# Side-chain replacements in a minibinder against Gamasina acylphosphatase

The starting design was a 63-residue minibinder that laid two helices and an N-terminal loop against acylphosphatase from Gamasina.

Target sequence: MSRCFAKLWISALVVLSTTLWWNLDHLLDLDAMTLRACSFEVFGLVQGVFFRKYTQQEAVKLGVVGWIRNTARGTVEGEIQGPEDNYGDMKRWLETKGSPQSEIAKAIFSDERTIDKRDFESFDIRRTR

Starting design: QYFFSSMSKADLIKLFKRQSKYYAEKLAEKASSSSSSSSDDDDDEDLEDQLYNLKQLRKKLNQ

In silico complex, binder last:
Amino acid sequence: MSRCFAKLWISALVVLSTTLWWNLDHLLDLDAMTLRACSFEVFGLVQGVFFRKYTQQEAVKLGVVGWIRNTARGTVEGEIQGPEDNYGDMKRWLETKGSPQSEIAKAIFSDERTIDKRDFESFDIRRTR
Amino acid sequence: QYFFSSMSKADLIKLFKRQSKYYAEKLAEKASSSSSSSSDDDDDEDLEDQLYNLKQLRKKLNQ
């Protein structure tokens, strides 16, 4: 009788430890997601329509970091970095949606690359220009 | 700035009316927030840019 109880407890401990180990391993894999980065410039009616504010809000929603500023030629430019799926969603937003009163003529993405770690802690609006 | 250069006068008038209404809405939102919140220095820059756009649209319409 004691031998049966010991086998049941050993089997339960093995199942519990493997389950906990599997769950911890899964959480670590989430941190290993591929990070992508690019520079962007958006053309159209994108200044004076709160484009930068709405871009920051979308970036926060998607866990994308980087920066955005107005340019002297009437566009917006910046950098985005984030996990590949969210990075892709952010690019599509910049190409097609933007702020409610904006009118996007085109978006140009350059220097697209895979990165090892984020270069920014947040998505910041820059006021120089 | 360059976005306006190819637009017809009728389209410029429509855009001016739309942007003027939007500007009034944003000013009212800022006024109703009553406290001297430091949260929206970037909103102030966009408000300045809205006003600049409206001035440029008005100039284009007067040509």

The binder's loop and first helix covered target Leu45, and that helix also reached target Gln101 and Glu103. The acidic second helix faced target Arg52 and Lys53, while both helices met the target loop from Gln47 to Phe50.

All structures and binding effects described here were computed, not measured. Each mutant was made from, and compared with, the best design so far, called the template.

## Tyr22Ile

Binder Tyr22, in the first helix, rested against target Val49, Phe50 and Gln101. With isoleucine, the predicted interaction lost strength against the template. No reliable pose emerged, but a short, branched side chain probably could not cover the same surface as the ring.

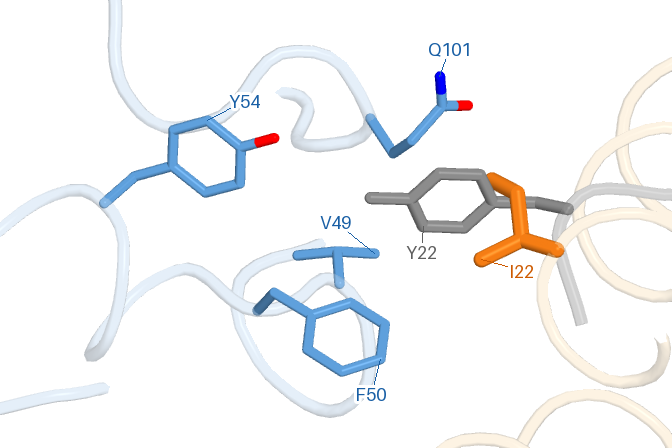
Tyr22Ile is shown near target Val49, Phe50 and Gln101, with the old side chain gray, the new one orange and target residues blue. Throughout, dashed lines are the polar contacts of just the one model drawn; the text counts only contacts that most of the models share.

## Lys9Ser, Gln50Phe and Asn53Ile

In the binder's second helix, Gln50 lay against target Gly48 and Phe50, and Asn53 hydrogen-bonded to the backbone of target Gln47. First-helix Lys9 had no stable contact. The predicted binding outlook was strongly negative, and the mutant could not be placed with confidence. Isoleucine cannot form a side-chain hydrogen bond, though no single replacement could be blamed.

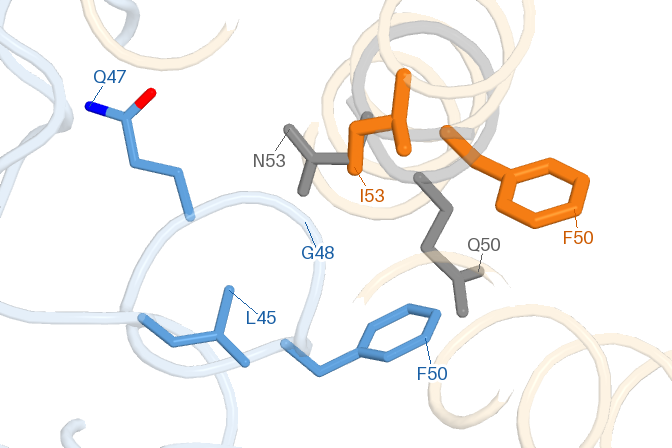
Asn53Ile and Gln50Phe are shown with target Gln47, Gly48 and Phe50.

## Glu45Ile

Binder Glu45, in the second helix, formed a salt bridge with target Arg52 and touched target Arg127. The mutant was expected to bind less avidly than the template. Its pose was uncertain, but a hydrocarbon plausibly suited these arginines less than an acid did.

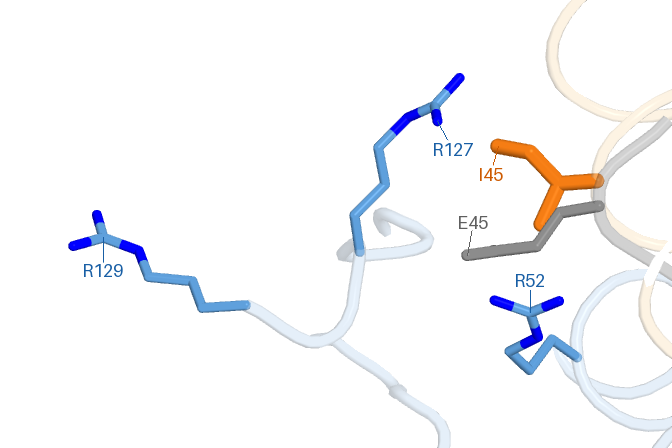
Glu45Ile is shown with target Arg52, Arg127 and Arg129.

## Asp46His

Next along that helix, binder Asp46 touched target Phe50 and paired with target Arg52. In a word, the prediction was worse, and by a wide margin. No dependable pose resulted. A bulkier, mostly neutral ring presumably gave up the attraction to the arginine.

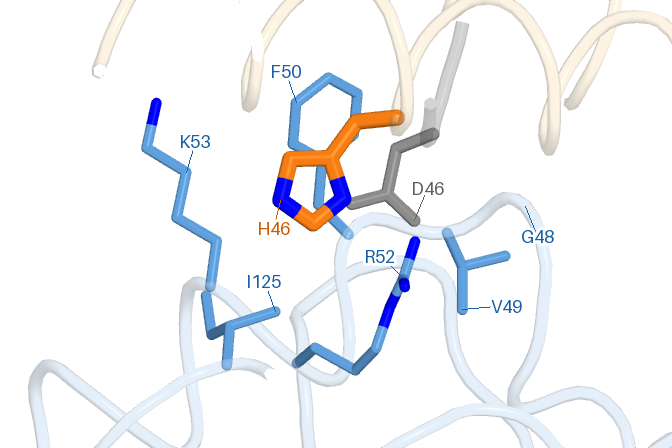
Asp46His is shown with target Phe50, Arg52 and Lys53.

## Gln19Asn

Binder Gln19, in the first helix, only grazed target Leu45, Gly48, Val49 and Gln101. Of the two designs, the template was by far the better predicted binder. The mutant had no settled pose, and such light contacts did not explain the cost of removing one methylene.

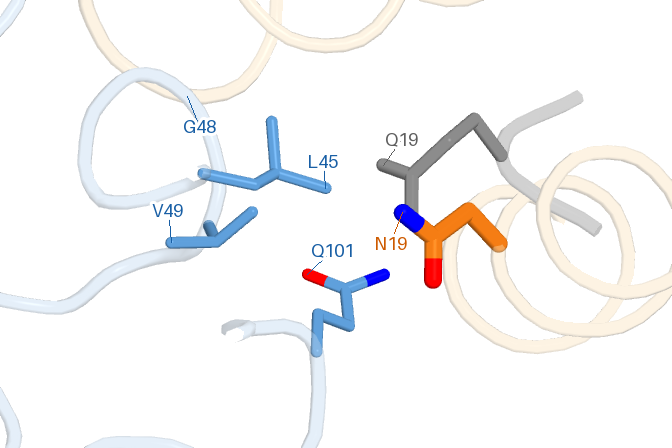
Gln19Asn is shown with target Leu45, Gly48, Val49 and Gln101.

## Leu15Phe

Binder Leu15, in the first helix, sat against Leu45 on a target strand. The modelled interaction became much weaker than the template's, with no trustworthy placement. Both side chains are hydrophobic, so the ring's size or shape was the likely difficulty.

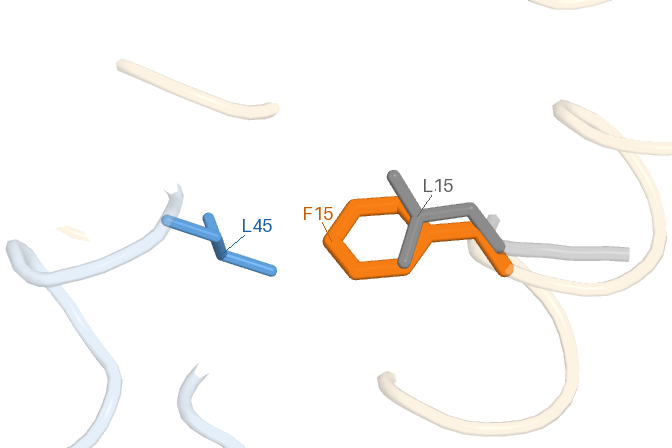
Leu15Phe is shown beside target Leu45, with the mutant overlaid on the template's pose.

## Phe3Thr, Lys26Glu and Gln50Trp

Phe3 in the binder's loop covered target Gly44 and Leu45. Binder Lys26 and Gln50 both touched target Phe50, and Gln50 also met target Gly48. The computed outlook was very unfavorable, and the pose was unresolved. A lost ring, a reversed charge and added bulk could each have contributed.

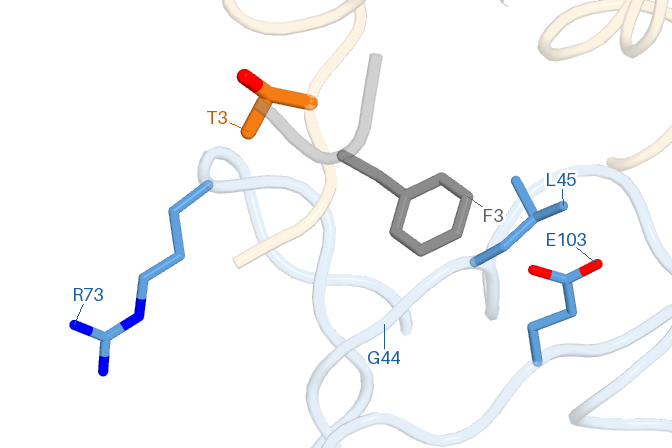
Phe3Thr is shown with target Gly44, Leu45 and Glu103.

## Asp46Glu

Binder Asp46 lay against target Phe50 and formed a salt bridge with target Arg52. With glutamate, the binder was predicted to bind more avidly, and this mutant became the template.

Glu46 kept both contacts, added packing against target Gly48, and hydrogen-bonded to the backbone of target Gly48, Val49 and Phe50. Binder Asp43 no longer packed against target Lys53. The extra methylene probably let the carboxylate reach the loop's backbone amides while still pairing with the arginine.

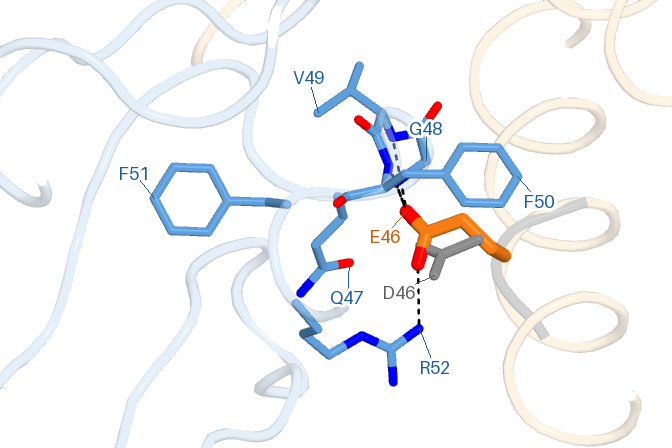
Asp46Glu is shown with target Gly48, Val49, Phe50 and Arg52.

## Met7Leu, Leu15Phe and Glu46Asp

Binder Met7, in the loop, had no lasting contact, Leu15 met target Leu45, and Glu46 held the target's loop backbone and Arg52. In short, the prediction was far worse, with no reliable pose. The mutant repeated one unfavorable replacement and reversed a favorable one, which probably sufficed and left the effect of Met7Leu unknown.

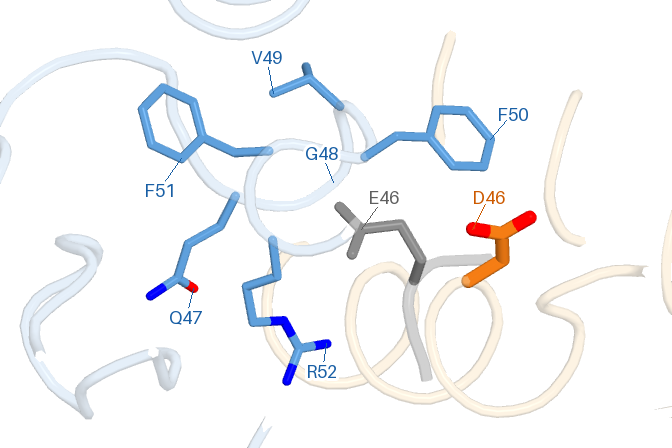
Glu46Asp is shown with target Gly48, Val49, Phe50 and Arg52.

## Phe3Tyr

In the template, binder Phe3 lay over target Gly44, Leu45 and Glu103. Between template and mutant, the better predicted binder was the mutant, which was carried forward. Tyr3 touched the same residues, while binder Arg18 lost its hydrogen bond to the backbone of target Gln101. The ring's packing was preserved, but the contacts did not explain the gain.

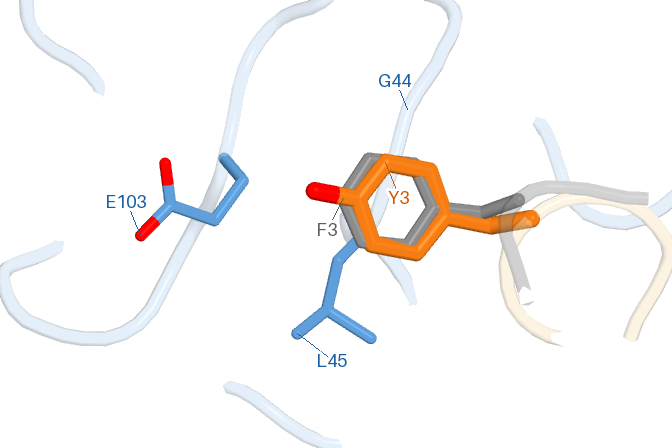
Phe3Tyr is shown with target Gly44, Leu45 and Glu103.

## Lys26Tyr

Binder Lys26, in the first helix, leaned on target Phe50. The predicted interaction lost a great deal of strength against the template. Tyr26 still touched Phe50, but binder Tyr3 left target Glu103 and binder Gln19 lost a hydrogen bond to target Gln101, although Arg18 regained its backbone bond there. These distant changes suggested that the ring had shifted the binder's seating.

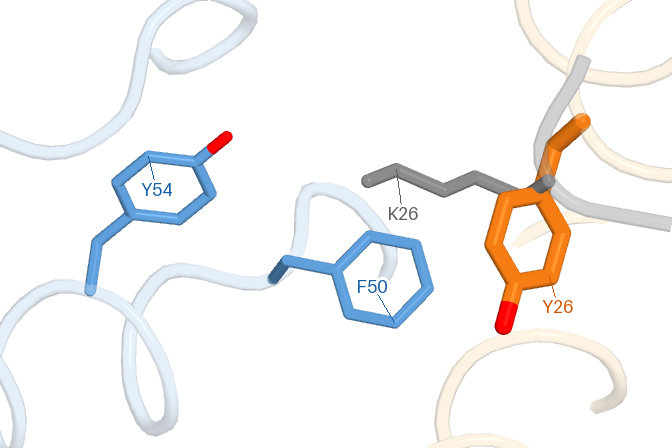
Lys26Tyr is shown with target Phe50 and Tyr54.

## Glu45Lys, Glu46Asp and Gln50Phe

Binder Glu45 paired with target Arg52 and Arg129 and hydrogen-bonded to target Thr128, while binder Glu46 and Gln50 engaged the target loop. The modelled binding outlook was strongly negative, and no convincing pose was found. A positive charge among arginines and a shortened acid were both plausible causes, and the phenylalanine's share was unknown.

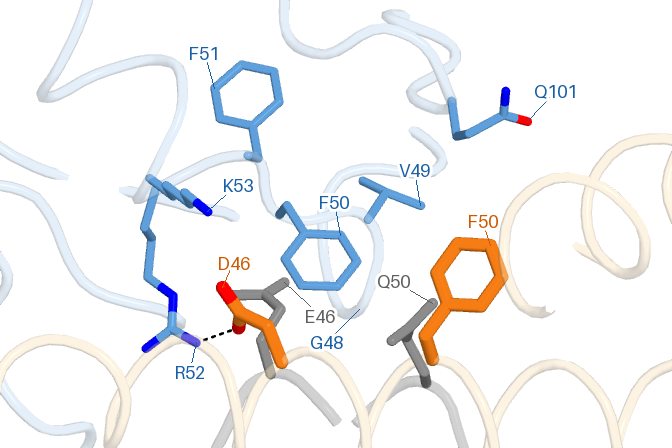
Glu46Asp and Gln50Phe are shown with target Gly48, Phe50 and Arg52.

## Gln1Ser, Leu15Asp and Ser39Asn

Binder Gln1 brushed target Gly74, Leu15 rested on target Leu45, and second-helix Ser39 had no regular partner. The mutant was expected to bind far less avidly than the template.

Ser1 and Asn39 made no stable contacts. Asp15 scarcely reached target Leu45, and binder Phe4 lost it too. At target Gln101, binder Gln19 lost its hydrogen bond and Arg18 traded packing for a backbone bond. A charge in the hydrophobic patch was the likeliest cause, though it was not tested alone.

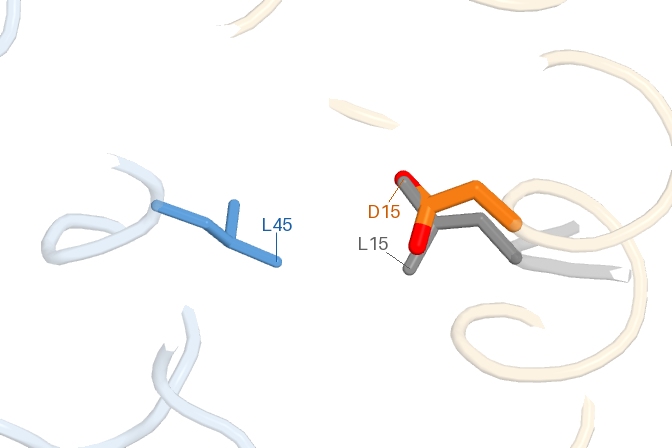
Leu15Asp is shown beside target Leu45.

## Glu48Gln

Binder Glu48, in the second helix, formed a salt bridge with target Arg129. The word for this prediction was neutral, and the template stayed. Gln48 had no consistent contact, and binder Glu45 lost its bond to the backbone of target Thr128. These contacts at the target's C-terminus apparently mattered little.

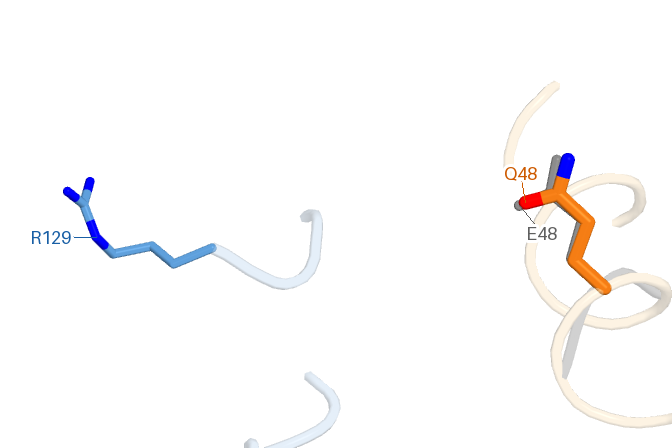
Glu48Gln is shown beside target Arg129.

## Gln19Asp

Binder Gln19 hydrogen-bonded to target Gln101 in this template. Of the pair, the template was predicted to be much the better binder, and the mutant's placement was uncertain. Since neutral asparagine had also fared badly, shorter reach was a likelier explanation than charge alone.

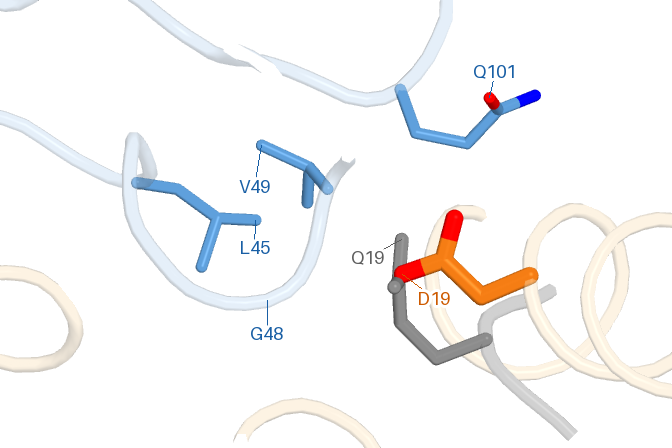
Gln19Asp is shown with target Leu45, Val49 and Gln101.

## Tyr22Ile with Tyr3 and Glu46 in place

Binder Tyr22 still lay against target Val49, Phe50 and Gln101. The computed interaction weakened sharply against the template, and no firm pose emerged. The gains elsewhere apparently had not made the ring dispensable.

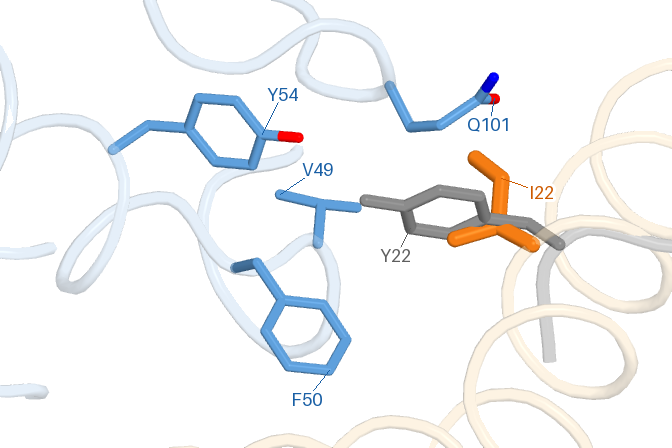
Tyr22Ile is shown near target Val49, Phe50 and Gln101, with the mutant overlaid on the template's pose.

## Asp49Glu

Binder Asp49, in the second helix, paired with target Arg52 and hydrogen-bonded to target Asn70. The predicted outlook was negative.

Glu49 kept both partners and bonded to the backbone of target Gly48, while binder Glu46 lost its own bond there. Binder Asp42 left target Ile125 and Glu45 lost the target's Thr128 backbone, though Arg18 regained that of Gln101. The longer acid may have competed with Glu46 for the loop.

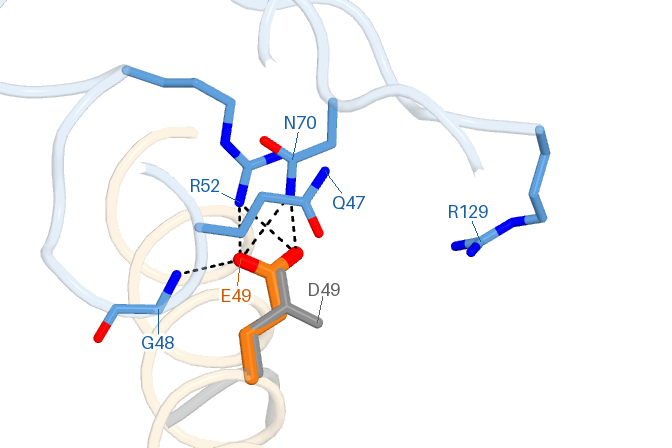
Asp49Glu is shown with target Gly48, Arg52 and Asn70.

## Gln19Met, Gln50Leu and Leu51Lys

Binder Gln19 hydrogen-bonded to target Gln101, Gln50 touched target Gly48 and Phe50, and neighboring Leu51 had no stable contact. The mutant was predicted to bind more avidly and became the template.

Met19 packed against target Gln101, Leu50 kept only target Gly48, and Lys51 found no regular partner. Binder Leu47 gained contact with target Phe50, Arg18 exchanged packing for a backbone bond at target Gln101, and Glu45 lost its backbone bond to target Thr128. Nonpolar side chains near glutamine's size may have fitted this surface better, but no replacement could be credited alone.

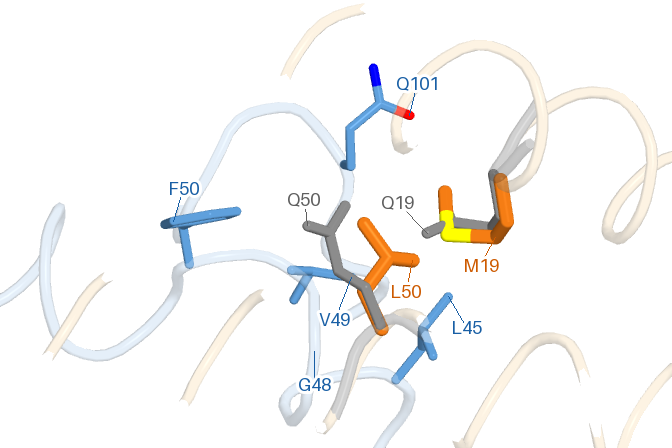
Gln19Met and Gln50Leu are shown with target Gly48, Phe50 and Gln101.

## Tyr2Ser, Phe4Tyr and Tyr22Ile

In the binder's loop, Tyr2 grazed target Arg73 and Phe4 covered target Leu45, while binder Tyr22 met target Phe50 and Gln101. Put briefly, the prediction was much worse.

Ser2 had no lasting contact, Tyr4 kept Leu45, and Ile22 touched Gln101 but not Phe50. Binder Arg18 lost its salt bridge to target Glu103 and its backbone bond to Gln101, which Met19 also left. New contacts from binder Asp41 and Glu45 to target Arg127 and Thr128, respectively, did not compensate. Its earlier results made Tyr22Ile the main suspect.

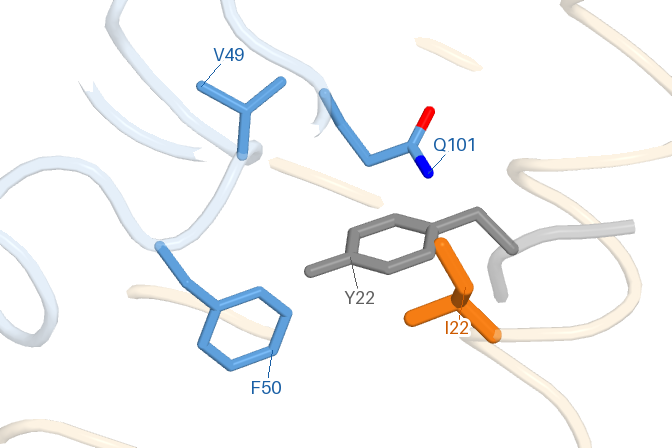
Tyr22Ile is shown with target Val49, Phe50 and Gln101.

## What the predictions favored

The best design carried Phe3Tyr, Gln19Met, Asp46Glu, Gln50Leu and Leu51Lys, and was predicted to bind far better than the start.

Final design: QYYFSSMSKADLIKLFKRMSKYYAEKLAEKASSSSSSSSDDDDDEELEDLKYNLKQLRKKLNQ

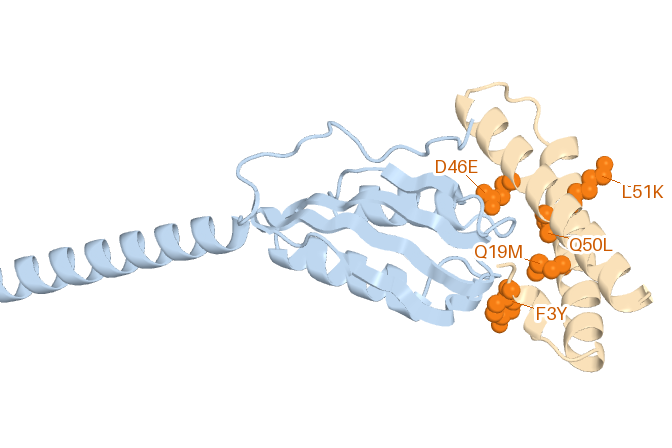
The final complex is shown with the target pale blue, the binder pale orange and side chains that differ from the start as orange spheres.

The predictions favored acids at binder positions 45, 46 and 49, gathered around target Arg52. Length mattered as well as charge: glutamate at 46 reached the backbone of the target loop, whereas aspartate did better at 49. The acid at binder position 48 appeared dispensable.

They also favored covering target Leu45 with binder Tyr3, Phe4 and Leu15, and keeping binder Tyr22 against target Phe50 and Gln101, with Arg18 paired to target Glu103. Binder Met19, Leu50 and Lys51 were supported only as a set.

Single replacements argued against shortening binder position 19, removing the ring at 22, adding a ring at 15 or 26, or losing the acid at 45 or 46. Aromatic residues at 50, threonine at 3 and aspartate at 15 also looked best avoided, on the weaker evidence of combined replacements.